The target is a demethylase from Bacillota.

Target sequence (residues carry no prefix): MSIRKMKIQQGYIVYQIPAEEIVKLREADCFGNLCDSCNQTIEDTYYIPVLNWGMCKKCFDEWKETAIFYKEDTDFEELNIHWIEKWCDRLNISMTNTTFH

Starting antibody Fv (heavy chain H: and light chain L:, each numbered sequentially): VH: EVQLLESGGGLVQPGGSLRLSCAASGFTFSGYAMSWVRQAPGKGLEWVSSIKRLGSYTYYADSVKGRFTISRDNSKNTLYLQMNSLRAEDTAVYYCARNLLTSGQITGSADVWGQGTTVTVSS VL: QAVLTQPASLSASPGASASLTCTLRSGISVGFRMIYWYQQKPGSPPQYLLRYFSDSIKQQGSGVPSRFSGSKDASANAGILLISGLQSEDEADYYCMIKYGNDGVFGGGTKLTVL

Backbone model:
């Protein structure tokens, strides 16, 4: 399984990180095992660069439904995109790109 | 019940050293990033340092960088702050805090606080 | 120049509302920041109240009454903590905080008096 890099309809980038890949990032101290929104234990993790959060699917779906694009958030999002992709390269974690609808 | 208990504060002369400890209970300590926050007498809160859950990354306020070292021992559920080259301006109550955010590049933001331990730096 | 500025004190009557402001320094937009709010009563450690980024991205602290809420005033470049239905137990110091770089930065605090 590989990480899915997605662009949601509002224009934000999201990484869907399956359980087998999130373990590698947790071992590198990049991620915890709790949803940053609800604090429940998660396996599959949605990393949202504009928030710098890892979410469970339920919290991600709720955020996606109500997210609003702000151009002013672009620099912070890009900073965190570079961070996660640097770690994925360092750990030899592959990605696939999709358009999220 | 989530609890954080600080210890190791005391009276010390300028240039001296102290090591603070924070014992954690009631939660999976290794699942959380942790912080130290201080409060000088009659003053506001000042973030001091944070550490990610495995200790791989540490962060310091400019005012303490190079003098203070944050660390953790996950096998003992304990957070530490080694304070060297202490100055009068370091006089404060030091709080141990559990961070809300556990993932991503940037850490820090407390949801549970200890009762604090007092450090007094006096000549 | 301070990163976050809070008024030193504010007074309000029981049952009224208090609007506590946290103004960010020029060059730091409130729109790019999660604003965290803390309450501290005399002799006690701070307690987490809530965090606010937007109406879709916010979280209430555990056990914190719904009469506490967050918002932003973009024209003032400020985060806002609103406390409605003020009770005498709300008399406390209130701090805002943002993550700035890799650091947490607190405001100077507002002492709320309920008269």
């Amino acid at each position: 399984m590989s990480i899915r890099k997605m662009k949601i309809q509002q224009g934000y980038i999201v990484y869907q990180i399956p359980a087998e890949e999130i373990v590698k990032l947790r071992e590198a101290d990049c991620f915890g095992n709790l949803c940053d929104s609800c604090n429940q234990t998660i396996e599959d993790t949605y990393y949202i660069p504009v928030l710098n959060w890892g979410m469970c699917k339920k919290c991600f779906d709720e955020w996606k439904e109500t997210a609003i694009f702000y151009k002013e958030d672009t620099d912070f999002e890009e900073l965190n995109i570079h961070w996660i992709e640097k770690w994925c390269d360092r750990l030899n974690i592959s990605m696939t790109n999709t358009t999220f609808h | 019940e989530v609890q954080l208990l600080e210890s190791g504060g005391g009276l010390v002369q300028p240039g001296g050293s102290l090591r603070l400890s924070c014992a954690a209970s009631g939660f999976t300590f290794s699942g959380y990033a942790m912080s130290w926050v201080r409060q000088a007498p009659g003053k506001g809160l000042e973030w001091v340092s944070s550490i990610k859950r495995l200790g791989s990354y540490t962060y310091y306020a400019d005012s303490v960088k190079g003098r203070f070292t944050i660390s953790r021992d996950n096998s003992k559920n304990t957070l530490y702050l080694q304070m060297n080259s202490l100055r009068a301006e370091d006089t404060a109550v030091y709080y141990c805090a559990r961070n809300l955010l556990t993932s991503g590049q940037i850490t820090g933001s407390a949801d549970v606080w200890g009762q604090g331990t007092t450090v007094t730096v006096s000549s | 120049q301070a990163v976050l500025t809070q008024p030193a004190s504010l007074s309000a009557s029981p049952g009224a509302s208090a609007s506590l402001t946290c103004t960010l320094r020029s060059g730091i937009s409130v729109g790019f920041r999660m604003i965290y709010w803390y309450q501290q009563k005399p002799g006690s450690p701070p307690q987490y109240l809530l965090r606010y980024f937007s109406d879709s991205i916010k979280q209430q602290g555990s056990g914190v009454p719904s009469r506490f809420s967050g918002s932003k005033d973009a024209s003032a470049n400020a985060g806002i903590l609103l406390i409605s239905g003020l009770q005498s137990e709300d008399e406390a110091d209130y701090y805002c905080m943002i993550k700035y770089g890799n650091d947490g930065v607190f405001g100077g605090g507002t002492k709320l008096t309920v008269l």

Every structure and binding outcome here comes from computation rather than experiment.

## Round 1: H:Lys52 and H:Arg53

The predicted verdict on H:K52N + H:R53K is reduced binding. In the starting design, the first baseline, these CDR-H2 residues hydrogen-bond to the target backbone, H:Lys52 at Asp29 and H:Arg53 at Arg26 and Phe31. Shorter replacements may not reach, but the variant cannot be placed reliably.

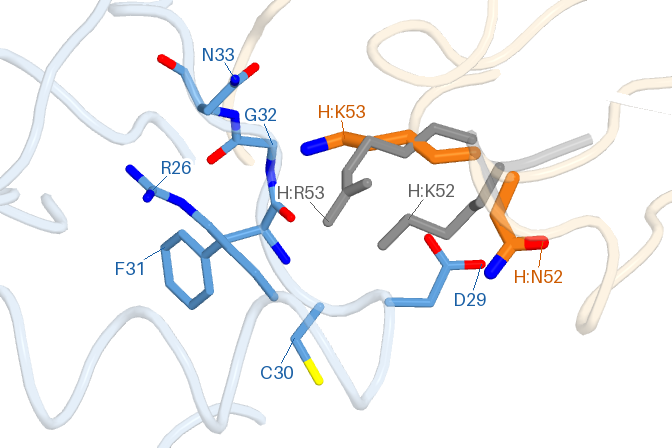
H:K52N + H:R53K overlaid on the earlier pose, with old side chains gray, new ones orange, and target residues, including Arg26, Asp29 and Phe31, blue. Each close-up shows one of several predicted models, with close polar atoms joined by dashes; the text follows the consensus of the predictions, so the two can differ.

## Round 2: H:Lys52 and L:Ile57

The binder is altered by H:K52R + L:I57V, and its modelled grip loosens. In the baseline, H:Lys52 meets Asp29 and L:Ile57 of CDR-L2 touches Leu51. Both swaps are conservative, and without a dependable pose neither can be singled out.

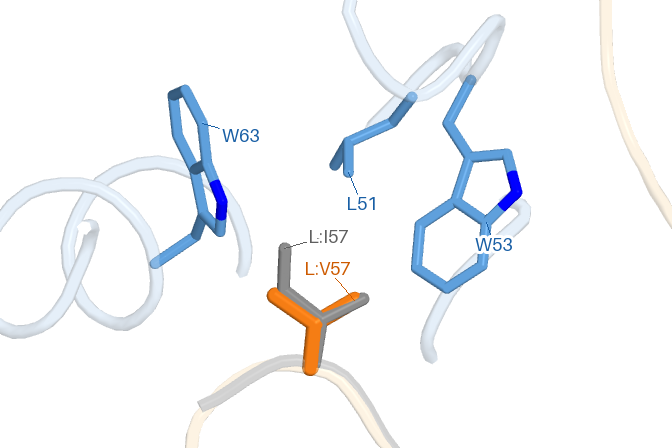
L:I57V overlaid on the earlier pose, near Leu51, Trp53 and Trp63.

## Round 3: H:Gln105 and L:Phe32

Put simply, H:Q105L + L:F32K is expected to make the binder stick less tightly. H:Gln105 in CDR-H3 hydrogen-bonds to Asn80 and rests against Trp83, while L:Phe32 in CDR-L1 touches Glu72. Leucine cannot form that side-chain bond, which may contribute, though the new geometry is uncertain.

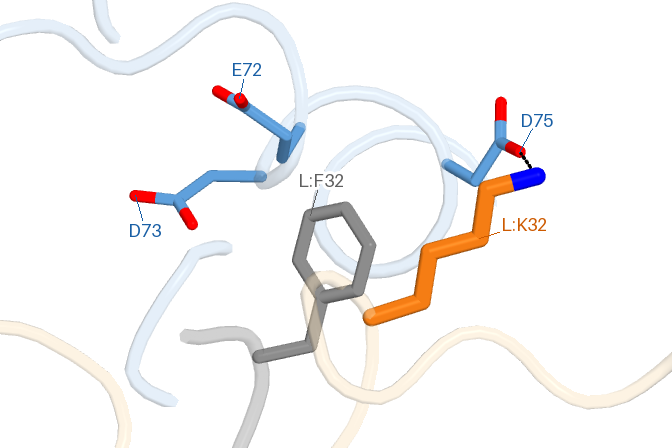
L:F32K beside Glu72, Asp73 and Asp75.

## Round 4: H:Gly104

With H:G104E, computed binding is down against the baseline. This CDR-H3 glycine bonds backbone to backbone with Cys30. No trustworthy pose emerges, but so close an approach probably leaves little room for a side chain.

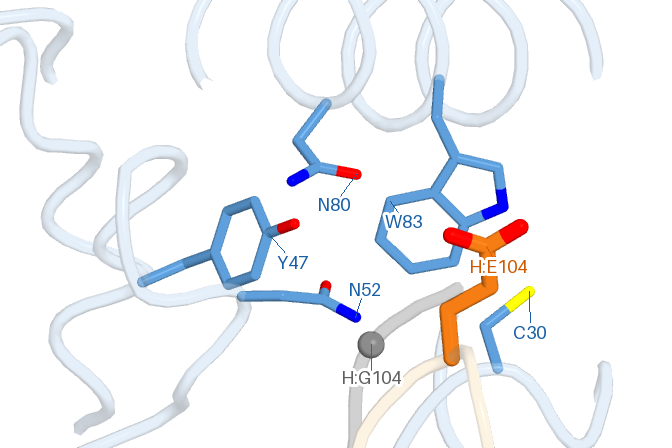
H:G104E among Cys30, Tyr47, Asn52 and Trp83.

## Round 5: H:Tyr57 and H:Ile106

Following H:Y57F + H:I106S, predicted binding is enhanced, and the pair enters the baseline. Without its hydroxyl, the CDR-H2 ring keeps Asp29 and Trp87 and adds Cys30. Serine in CDR-H3, like isoleucine, only grazes Asn52. H:Lys52 and L:Arg51 gain bonds to the target backbone, while light-chain packing against Trp53 and Leu51 lapses. Either swap could be responsible.

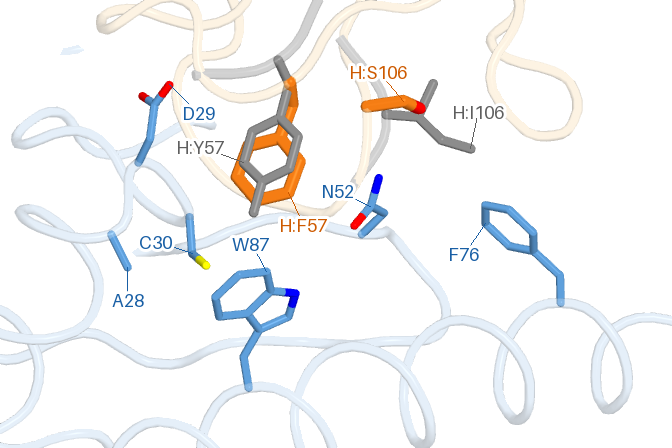
H:Y57F + H:I106S with Asp29, Cys30, Asn52 and Trp87.

## Round 6: H:Leu54

The computed verdict on H:L54D is greatly reduced binding. This CDR-H2 leucine lies against Asp29 and bonds to it through the main chain. The variant's placement is unresolved, but repulsion between neighbouring carboxylates is a plausible cause.

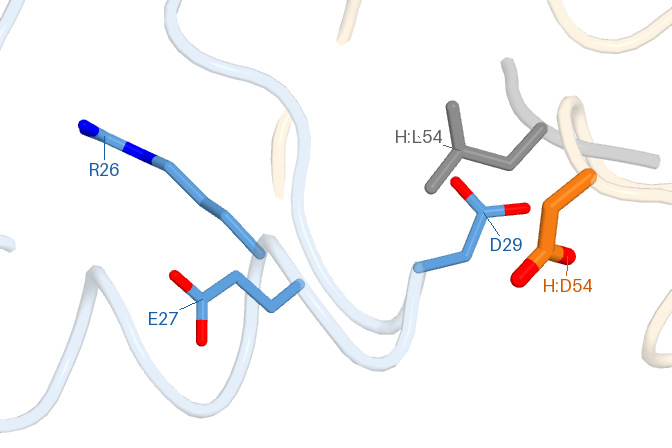
H:L54D near Arg26, Glu27 and Asp29.

## Round 7: H:Lys52

Altering the binder by H:K52W loosens its predicted grip. Lysine donates hydrogen bonds to the backbone of Asp29 and Cys30. Tryptophan merely leans on those residues and Trp83, and the H:Gly104 bond to Cys30 disappears. Bulk seems a poor substitute for a well-placed donor.

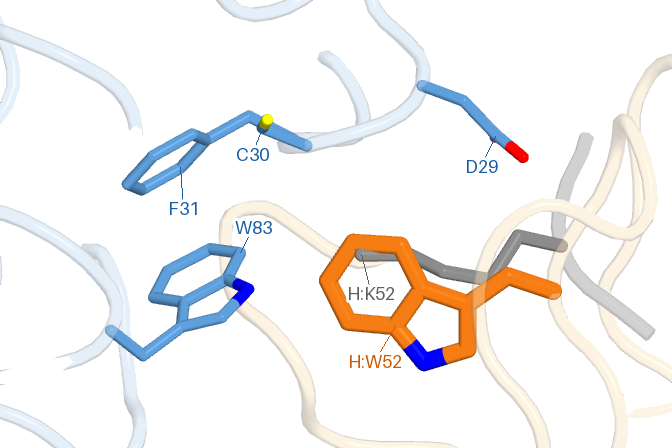
H:K52W with Asp29, Cys30 and Trp83.

## Round 8: H:Leu101 and H:Thr102

In short, H:L101K + H:T102S makes the modelled binder hold less tightly. In CDR-H3, lysine meets Leu34 where leucine met Asp36. Serine keeps the Gly32 bond but engages Asp36 through its side chain instead of its backbone. H:Tyr32 loses Leu34 and H:Lys52 its Asp29 bond, suggesting that neighbouring loops are disturbed.

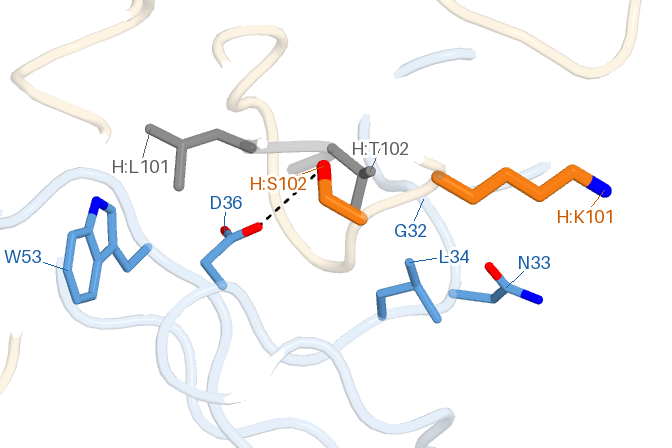
H:L101K + H:T102S beside Gly32, Leu34 and Asp36.

## Round 9: L:Lys99

With L:K99Q, predicted binding is up against the baseline, and the swap is kept. Both residues only brush Asn52 from CDR-L3. L:Phe32 gains a contact with Phe69, but the contacts offer no clear explanation.

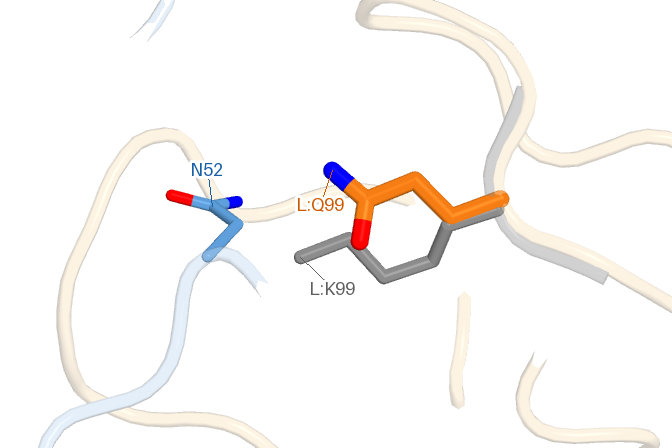
L:K99Q near Asn52.

## Round 10: L:Arg51

Following L:R51L, computed binding is reduced. This framework arginine hydrogen-bonds to the backbone of Asp36 and Ser37, whereas leucine makes no lasting contact. L:Gln59 also loses its bond to Asn39. The position appears to need both reach and polarity.

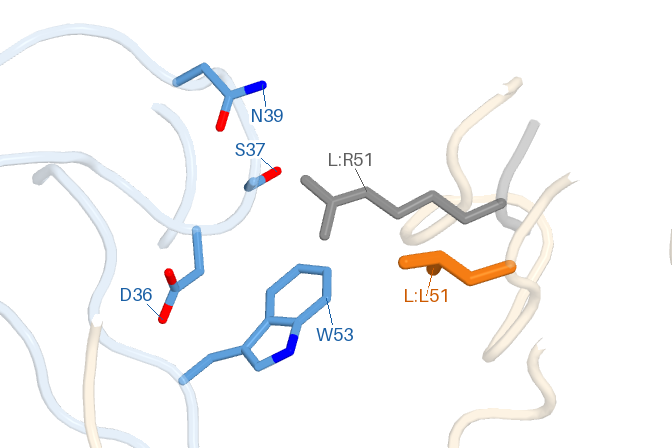
L:R51L with Asp36, Ser37 and Asn39.

## Round 11: H:Phe57 and H:Gly104

The verdict on H:F57I + H:G104R is much weaker predicted binding. Isoleucine retains the ring's partners. Arginine reaches Tyr47, Asn52 and Trp83 but gives up glycine's backbone bond to Cys30, and the new contacts apparently fail to compensate.

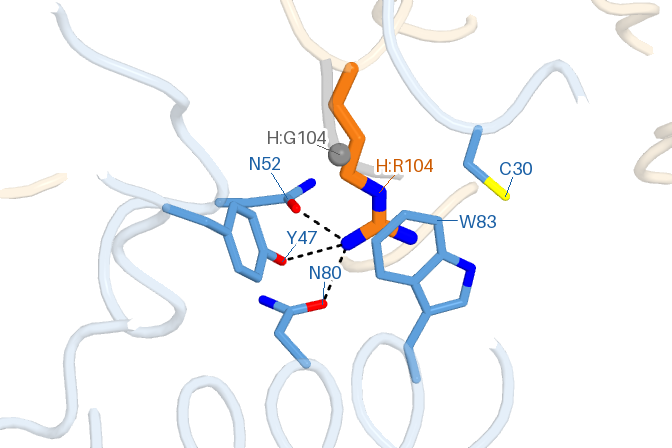
H:G104R among Cys30, Tyr47, Asn52 and Trp83.

## Round 12: H:Gly55 and H:Ser106

The binder receives H:G55L + H:S106M, and its modelled grip loosens sharply. Methionine, like serine, scarcely reaches Asn52. In CDR-H2, however, leucine loses glycine's backbone bond to Asp29, and H:Ser56 releases Asp29 too. Glycine may permit a turn that leucine resists, although the swaps are not tested separately.

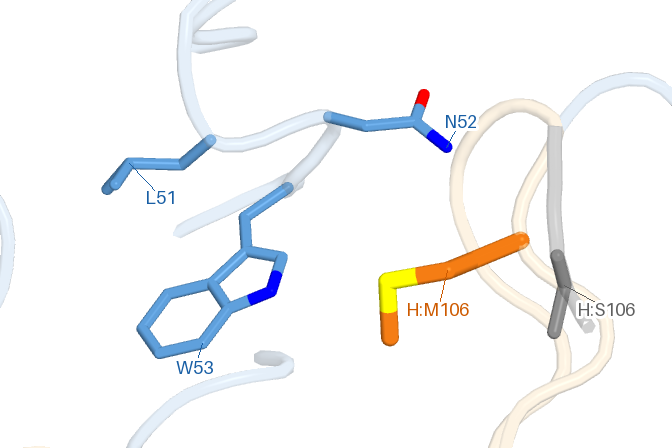
H:S106M near Leu51, Asn52 and Trp53.

## Round 13: H:Ser103

Put simply, H:S103I is predicted to make the binder stick far less tightly. This CDR-H3 serine touches Phe31 and bonds to the Gly32 backbone. Isoleucine packs more widely and forms main-chain bonds with Gly32 and Leu34, but H:Lys52 loses Asp29 and H:Leu101 loses Asp36. The larger side chain probably displaces other anchors.

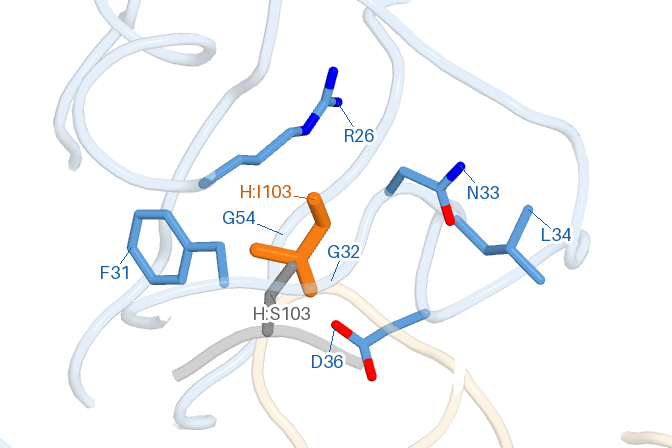
H:S103I with Phe31, Gly32, Leu34 and Gly54.

## Round 14: H:Phe57

With H:F57I alone, computed binding is about level with the baseline, which keeps phenylalanine. Either side chain contacts Asp29, Cys30 and Trp87, so a ring seems dispensable, although H:Lys52 and H:Ser56 lose some contact with Asp29. This points to H:G104R as the main liability in round 11.

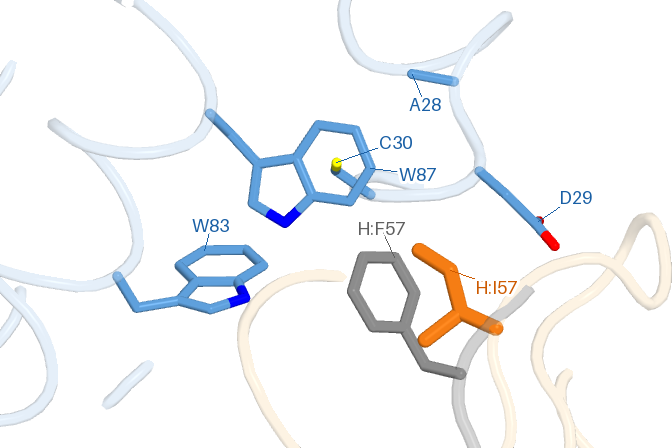
H:F57I beside Asp29, Cys30 and Trp87.

## Round 15: H:Ser56 and L:Arg33

Following H:S56M + L:R33Y, predicted binding is reduced. Methionine keeps the backbone bond to Asp29 but lacks serine's hydroxyl bond. In CDR-L1, arginine's salt bridge to Asp73 gives way to a tyrosine with no stable partner. Either polar loss could matter.

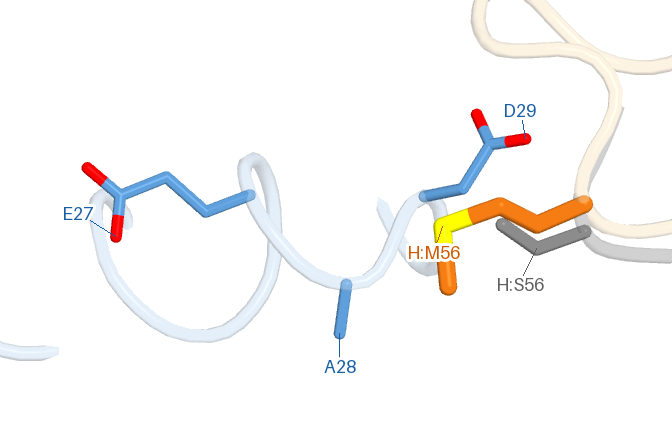
H:S56M near Glu27, Ala28 and Asp29.

## Round 16: H:Tyr32 and H:Ser103

The modelled verdict on H:Y32S + H:S103L is weaker binding. Shrinking the CDR-H1 tyrosine removes its contact with Leu34. Leucine trades H:Ser103's Gly32 bond for broader packing, and H:Lys52 again loses Asp29. This fits the displacement inferred in round 13 without isolating it.

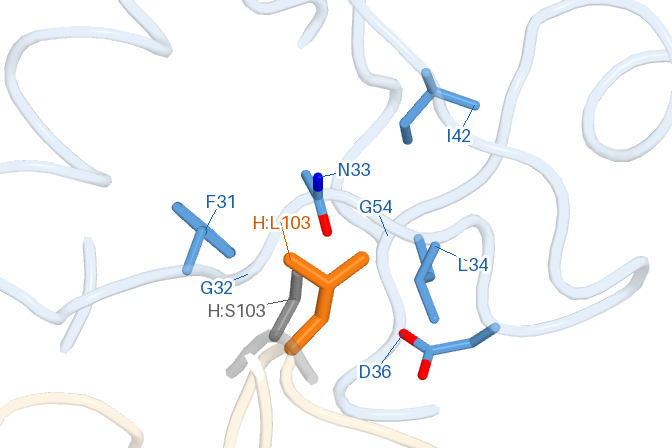
H:S103L among Phe31, Gly32, Leu34 and Asp36.

## Round 17: L:Phe32

The binder is altered by L:F32N, and its predicted grip tightens greatly, setting a new baseline. Phenylalanine lies against Tyr12, Val50, Phe69, Tyr70 and Asp73. Asparagine hydrogen-bonds to Tyr12 and Asp73 while touching Leu51 and Tyr70. Its amide probably satisfies polar groups that the ring could only cover.

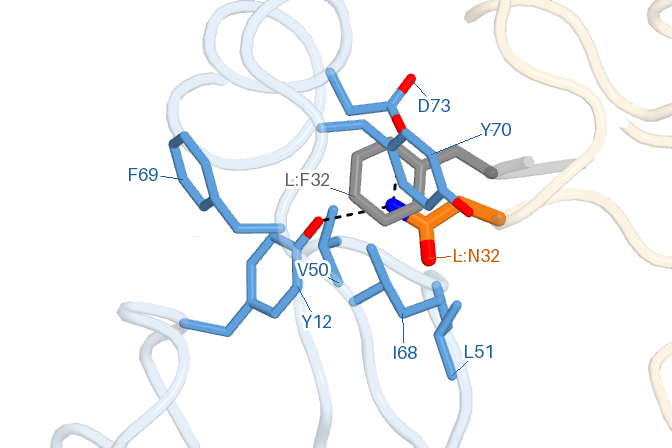
L:F32N with Tyr12, Leu51, Tyr70 and Asp73.

## Round 18: H:Phe57 and L:Asn32

In short, H:F57M + L:N32F is expected to make the binder hold far less tightly. Methionine keeps Cys30 and Trp87 but loses Asp29 and Trp83. Restoring L:Phe32 removes the bonds to Tyr12 and Asp73, which round 17 suggests explains much of the drop.

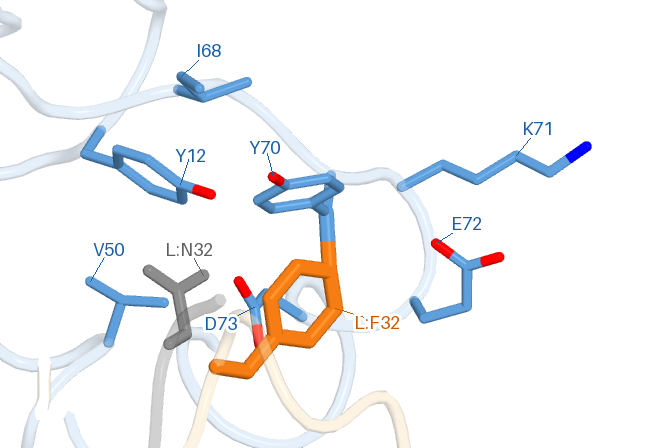
L:N32F beside Tyr12, Tyr70 and Asp73.

## What the predictions favor

The best design carries H:Y57F + H:I106S + L:K99Q + L:F32N. Its interface is confidently modelled, and its predicted binding is far better than that of the start.

Final sequence: VH: EVQLLESGGGLVQPGGSLRLSCAASGFTFSGYAMSWVRQAPGKGLEWVSSIKRLGSFTYYADSVKGRFTISRDNSKNTLYLQMNSLRAEDTAVYYCARNLLTSGQSTGSADVWGQGTTVTVSS VL: QAVLTQPASLSASPGASASLTCTLRSGISVGNRMIYWYQQKPGSPPQYLLRYFSDSIKQQGSGVPSRFSGSKDASANAGILLISGLQSEDEADYYCMIQYGNDGVFGGGTKLTVL

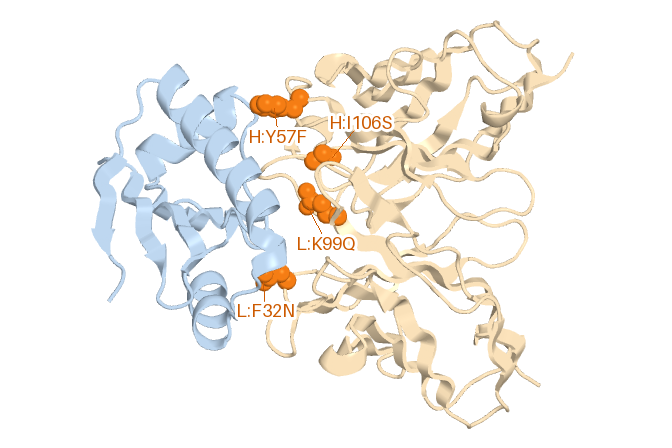
The whole final complex, target pale blue and binder pale orange, with side chains that differ from the start as orange spheres.

The predictions favor well-placed hydrogen bonds over added bulk. Around Asp29, CDR-H2 does best with the long donors H:Lys52 and H:Arg53, an uncharged H:Leu54, and small H:Gly55 and H:Ser56. A hydrophobic side chain suits H:57 beside Trp87, with phenylalanine and isoleucine about equal.

Along Cys30 to Asp36, the models prefer CDR-H3 close to the target backbone, with H:Leu101 and H:Thr102 retained, H:Ser103 and H:Gly104 small, and the H:Gln105 amide facing Asn80. In the light chain, the clearest preference is for a small amide, L:Asn32, at Tyr12 and Asp73. L:Arg51 is favored at Asp36 and Ser37, as is L:Gln99 for unclear reasons; support for L:Arg33 comes only from a paired swap.

The predictions argue against an acid beside Asp29, large side chains at H:103, H:104 and probably H:55, and extra packing that costs existing hydrogen bonds.